The starting design is a 70-residue minibinder that rests its first and fourth helices against cytidine deaminase from Negativicutes.

Target sequence: MLNEDVLDTLVMTAMSSMRNAYTEHDALAVGACLLASDGTLYSGCTIDNGSGPLIMTAEMVAIAKAVSDGKRDFDAIAVVADTDKPFIPSGLSCQLLSEFHVPELIMANTKGDVESVQLDDLLPYARRREELLSSGPSFLFMEEED

Starting binder: SSDSLEEARREFRRLAADAERLLREFGIESLEDARRAPGELRRILRRLGFPSISDQYLNFLLARIFARMQ

Every structure and outcome here is computed rather than measured, each effect reflecting how favorable a predicted interface looks.

On binder helix 1, Leu5 lies against target Val6, Leu35 and Gly39, Phe12 covers target Asp8 and Met12, and Arg9 and Arg13 form salt bridges with target Asp5. On helix 4, Phe60 sits among target Val11, Met12, Met15, Thr110, Gly112 and Val114, while Arg64 and Arg68 pair with target Asp8. All swaps are in the binder, and each design is built on and compared with the baseline, the best design so far.

With p.Leu61Ala, the modelled interaction gets weaker. Alanine on helix 4 still touches target Met12, as leucine does, but binder Arg64 loses contact with target Val114. The larger side chain may help hold its neighbor in place.

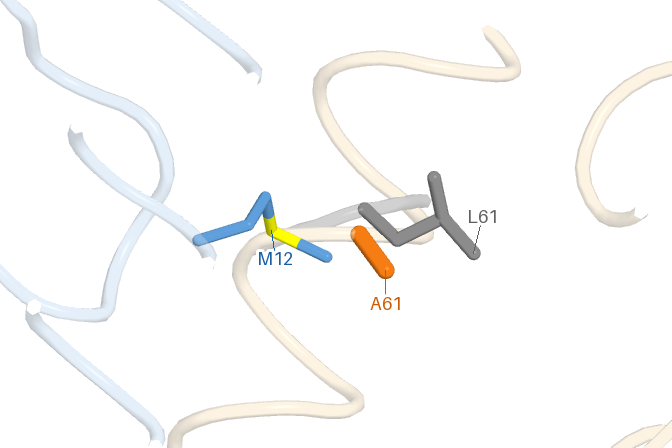
The p.Leu61Ala swap beside target Met12, with the old side chain gray, the new one orange and the target blue. In every panel, a dashed line is a polar contact in that particular model; some don't hold up in repeat predictions, and the text doesn't count them.

The next design carries p.Arg64Gly, and computed binding goes down sharply. Arginine pairs with target Glu4 and Asp8 and lies against target Gly112 and Val114. Glycine has no side chain to do this and may also loosen the helix. The variant cannot be placed reliably on the target.

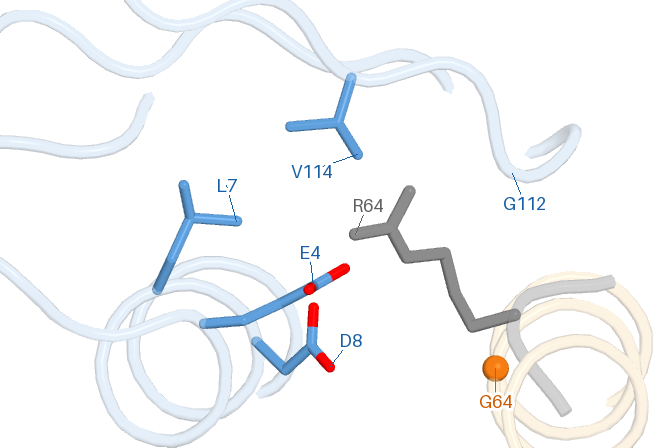
The p.Arg64Gly swap with target Glu4, Asp8, Gly112 and Val114.

Combining p.Ser4Val with p.Arg64His makes the modelled interaction much weaker. Binder Ser4, in a loop, only grazes target Gly39 and Leu41, so exchanging the salt-bridging arginine for a shorter, mostly neutral histidine is the likelier cause. However, the swaps are not separated, and no dependable pose emerges.

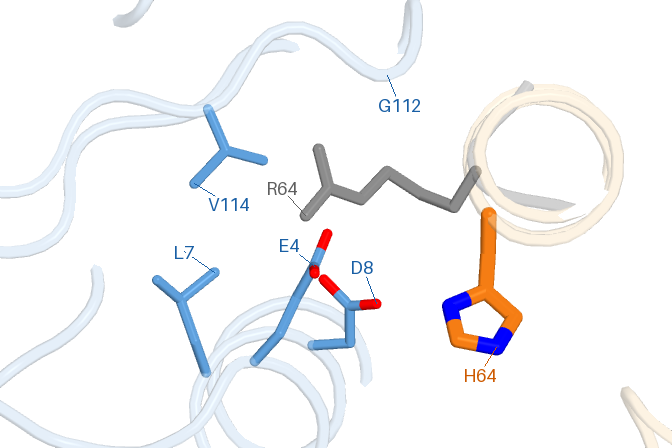
The p.Arg64His swap, overlaid on the earlier design's pose, near target Glu4, Asp8, Gly112 and Val114.

With p.Arg9Leu, computed binding goes up. This helix 1 position gives up its salt bridge to target Asp5 and packs against target Asp5 and Val6. Binder Arg68 now pairs with that aspartate, and binder Phe12 reaches it too. Leucine may suit the nonpolar valine while other arginines satisfy the charge. This design becomes the baseline.

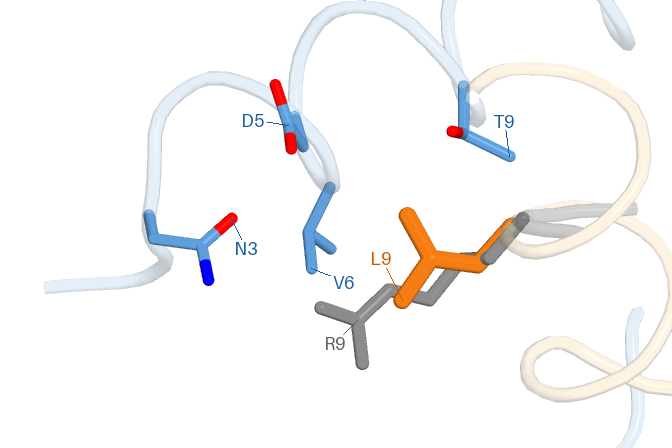
The p.Arg9Leu swap beside target Asp5, Val6 and Thr9.

The swap p.Arg68Leu weakens the modelled interaction. In the baseline, this helix 4 arginine forms salt bridges with target Asp5 and Asp8 and hydrogen-bonds to the backbone of target Glu4. Leucine merely brushes that glutamate, and binder Arg64 loses its bond to the backbone of target Gly112. The acidic patch appears to need a charged partner.

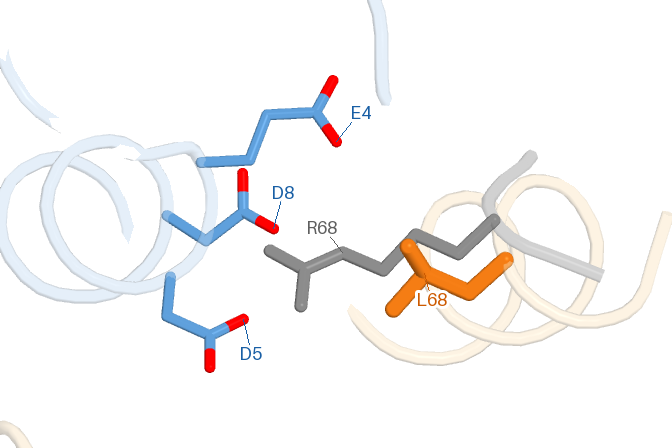
The p.Arg68Leu swap facing target Glu4, Asp5 and Asp8.

For p.Tyr57Gln, the modelled interaction gets stronger. Glutamine on helix 4 keeps tyrosine's packing against target Met12 and Met15 and adds hydrogen bonds to target Ser16 and the Met12 backbone. Its flexible amide seems to reach polar partners that the ring misses. Binder Phe12 and Phe60 also extend their contacts, although binder Leu61 leaves target Met12. The swap is carried forward.

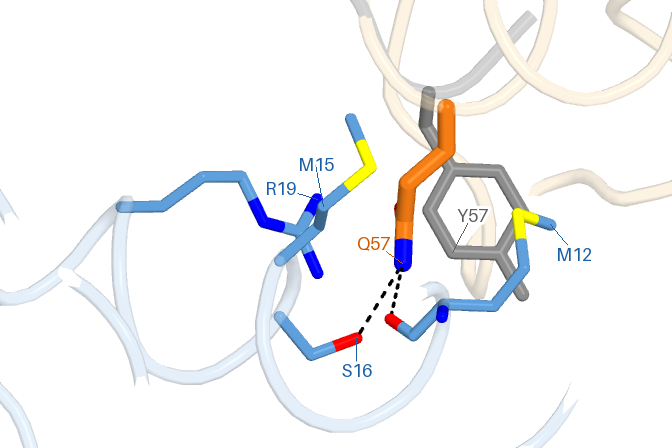
The p.Tyr57Gln swap with target Met12, Met15, Ser16 and Arg19.

Together, p.Phe12Tyr and p.Gln56Met leave computed binding about level. Tyrosine adds a hydrogen bond to target Asp8 but loses contact with target Thr9. Methionine settles against target Met15, Met18 and Thr110, which glutamine only skims in this baseline. The added contacts bring no net gain, and neither swap is kept.

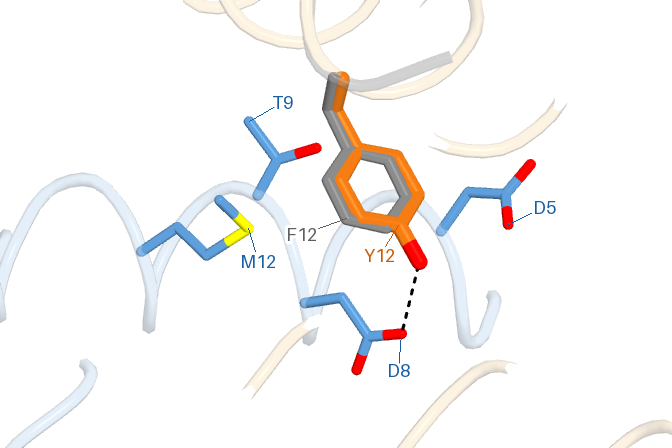
The p.Phe12Tyr swap among target Asp5, Asp8, Thr9 and Met12.

A design with p.Phe12Asp and p.Leu15Ile shows little change in the modelled interaction. Aspartate trades the ring's broad packing for a hydrogen bond and contact with target Thr9, and isoleucine loses leucine's faint touch on target Met12. The contacts do not explain why this costs so little. The baseline stays.

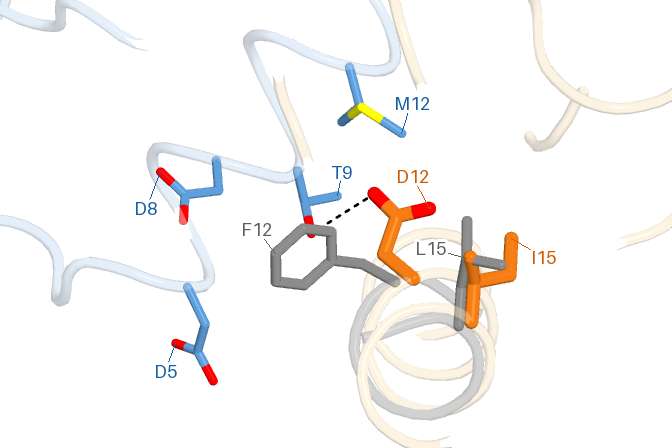
The p.Phe12Asp and p.Leu15Ile swaps near target Asp5, Asp8, Thr9 and Met12.

After p.Leu9Phe, computed binding holds roughly steady. The ring meets target Asp5 and Val6 just as leucine does, so the extra bulk apparently finds nothing new. Leucine is retained.

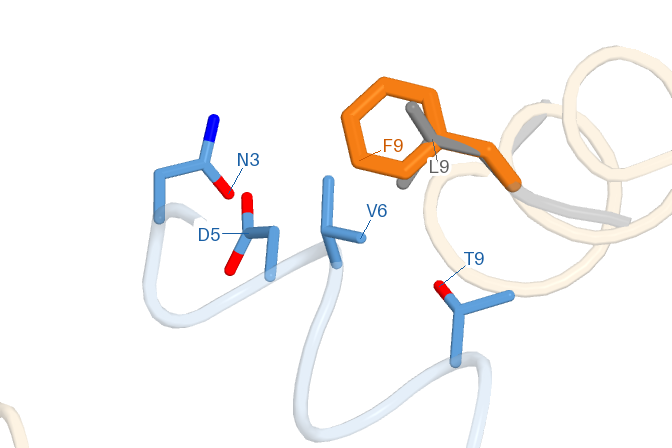
The p.Leu9Phe swap beside target Asp5, Val6 and Thr9.

Pairing p.Ala8Gly with p.Arg64Pro sends computed binding far down. Binder Ala8 has little target contact to lose. Proline still touches target Asp8, but lacks arginine's salt bridge to it and the hydrogen bond to target Gly112. Both new residues tend to destabilize helices, so either may contribute.

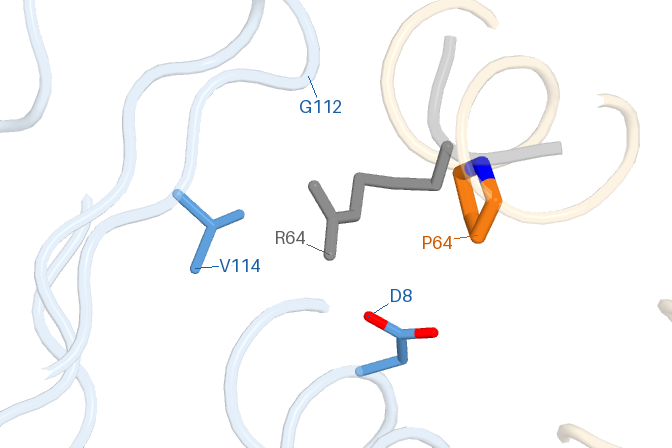
The p.Arg64Pro swap with target Asp8, Gly112 and Val114.

Pairing p.Ser4Thr with p.Ala8Tyr makes the modelled interaction stronger. Threonine, like serine, stays at the fringe of target Gly39 and Leu41. Tyrosine extends from helix 1 onto target Thr13 and Leu41, which alanine scarcely reaches. That packing is a plausible source of the gain, though neither swap is tested alone. Both enter the baseline.

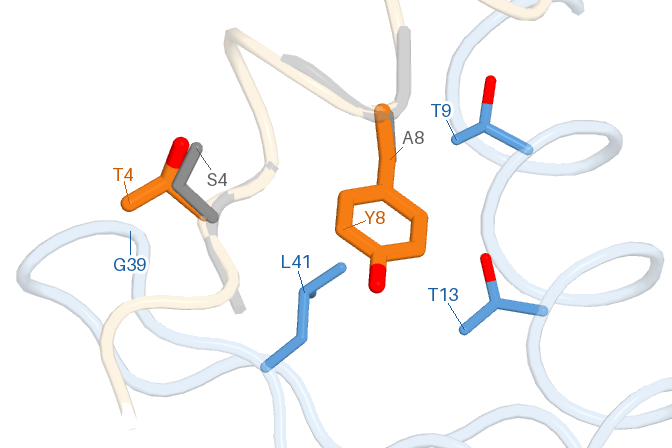
The p.Ala8Tyr and p.Ser4Thr swaps near target Thr9, Thr13, Gly39 and Leu41.

With p.Leu9Trp and p.Arg68Asn, computed binding goes down. Tryptophan keeps leucine's contacts with target Asp5 and Val6, whereas the short, neutral asparagine gives up salt bridges to target Glu4, Asp5 and Asp8. The missing charge probably matters, but a cost from the bulky ring cannot be excluded.

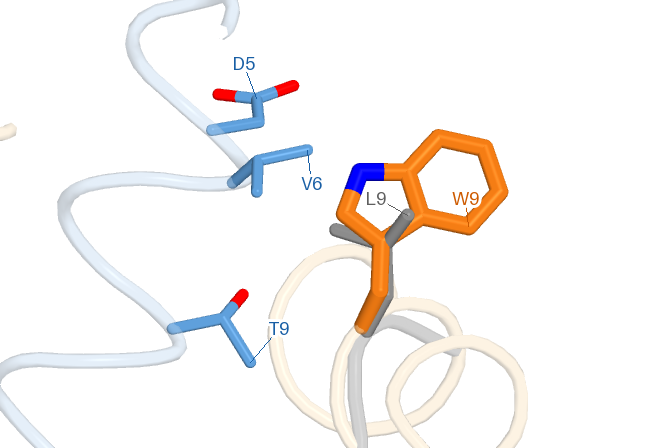
The p.Leu9Trp swap beside target Asp5, Val6 and Thr9.

The design carrying p.Leu5Arg and p.Arg64Lys has a much weaker modelled interaction. Binder Arg5 preserves leucine's packing and its backbone bond to target Gly39, but brings a charge to a nonpolar patch. Lysine pairs with target Glu4 and Asp8, yet loses the hydrogen bond to target Gly112 and the contact with target Val114. Either swap could be responsible.

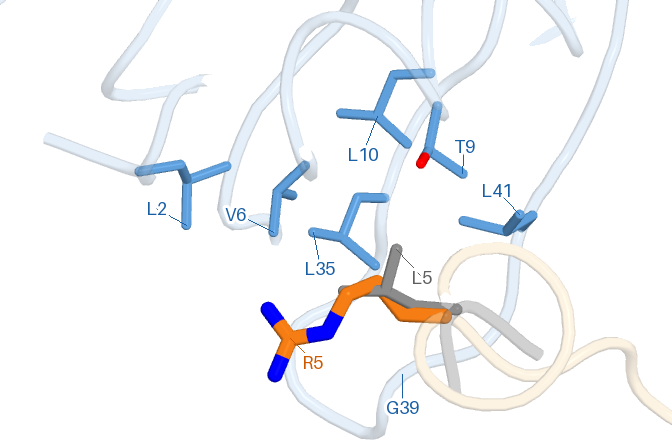
The p.Leu5Arg swap among target Val6, Leu35, Gly39 and Leu41.

With p.Leu5Ile, computed binding is essentially unchanged. Isoleucine keeps the backbone bond and the packing against target Val6 and Leu35, and also reaches target Thr9 and Leu41. Either aliphatic side chain seems adequate, and leucine stays.

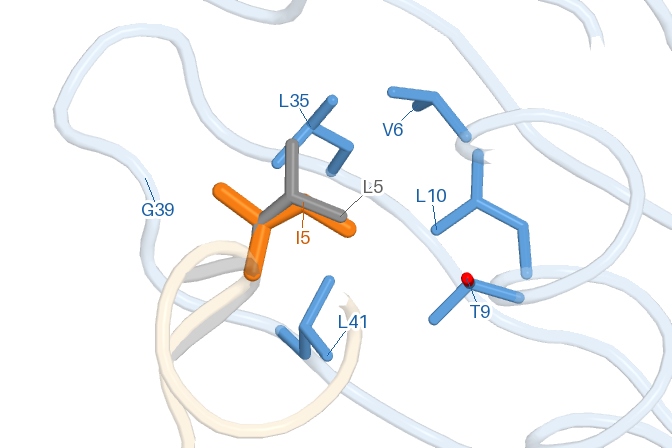
The p.Leu5Ile swap among target Val6, Thr9, Leu35, Gly39 and Leu41.

Introducing p.Arg64Phe weakens the modelled interaction greatly. The ring touches target Asp8 but cannot replace the salt bridge or the hydrogen bond to target Gly112, and binder Arg68 loses its hold on target Glu4. Bulk alone appears insufficient here.

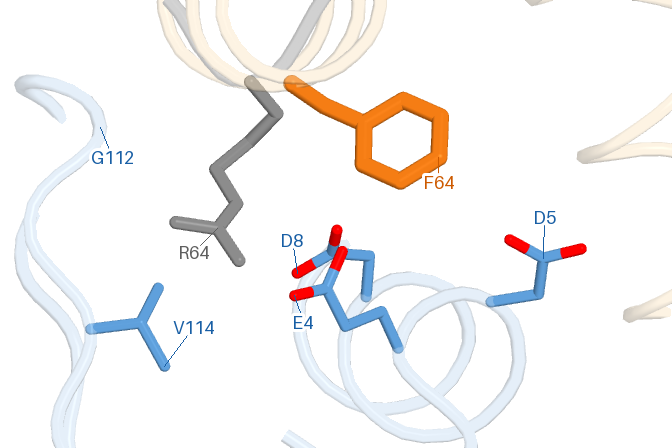
The p.Arg64Phe swap with target Glu4, Asp8, Gly112 and Val114.

For p.Phe60Arg, computed binding goes down steeply. Phenylalanine fills the largely nonpolar site around target Val11, Met12, Met15 and Val114, where burying a charge is probably costly. The variant's placement is too uncertain to describe new contacts.

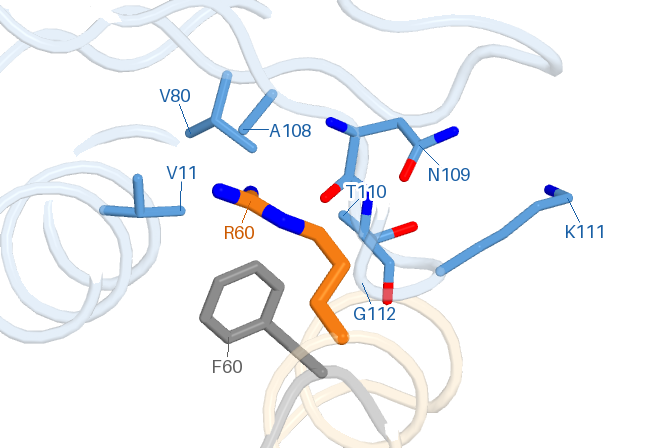
The p.Phe60Arg swap, overlaid on the earlier design's pose, near target Val11, Thr110 and Gly112.

With p.Arg68Trp, the modelled interaction becomes far weaker. Tryptophan makes only glancing contact with target Asp8, leaving arginine's salt bridges unreplaced. Binder Arg13 and Ile53 also lose packing against target Asp5 and Met12, respectively, suggesting that the large ring disturbs the wider fit.

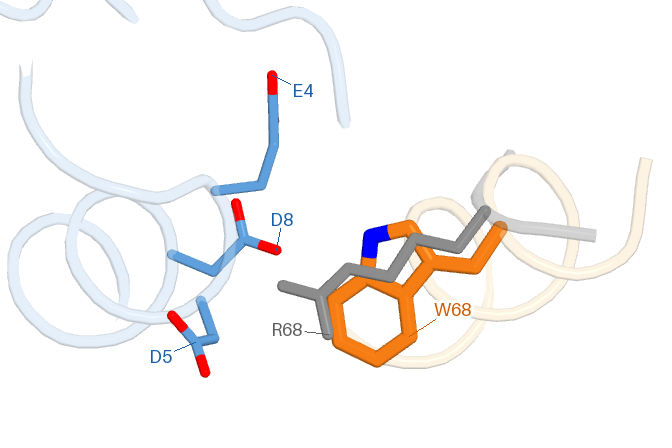
The p.Arg68Trp swap facing target Glu4, Asp5 and Asp8.

The swap p.Asp3Met leaves computed binding about where it is. This loop position bonds to target Leu41 backbone to backbone with either side chain, which may explain its tolerance. Methionine's added packing on that leucine brings no clear benefit, and it is not kept.

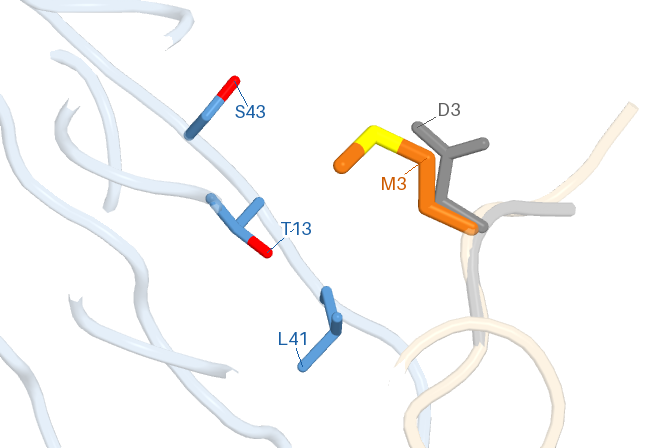
The p.Asp3Met swap near target Thr13, Leu41 and Ser43.

The best design overall combines p.Ser4Thr, p.Ala8Tyr, p.Arg9Leu and p.Tyr57Gln. Its modelled interaction is much stronger than that of the start, and its interface is predicted with confidence.

Final binder: SSDTLEEYLREFRRLAADAERLLREFGIESLEDARRAPGELRRILRRLGFPSISDQQLNFLLARIFARMQ

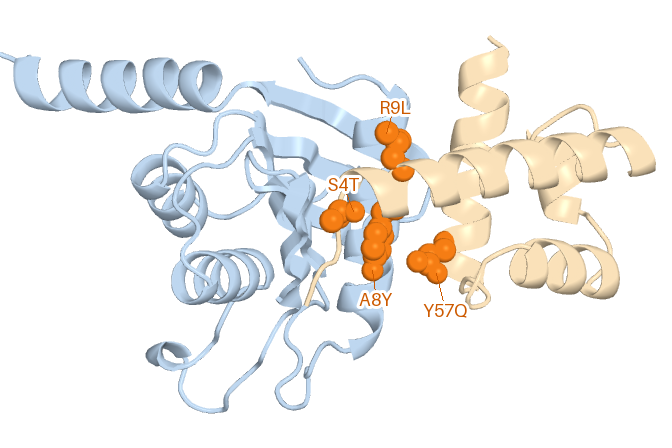
The final complex, with the target pale blue, the binder pale orange and side chains that differ from the start as orange spheres.

Against this target, the predictions favor a binder anchored by helix 4: Phe60 in the nonpolar site around target Met12 and Met15, and Arg64 and Arg68 facing the acidic target residues Glu4, Asp5 and Asp8. Binder position 57 does better with glutamine, which both packs and hydrogen-bonds, than with tyrosine, and position 61 prefers leucine to alanine. On helix 1, they favor an aliphatic residue at 5, a hydrophobic one at 9, and tyrosine at 8, tested only alongside threonine at 4. Binder positions 3, 12, 15 and 56 tolerate the swaps tried, so extra contacts alone do not guarantee stronger predicted binding. The changes to avoid are a charge at 60 and the loss of arginine at 64 or 68; even lysine at 64, tried only with a second swap, cannot be assumed to serve.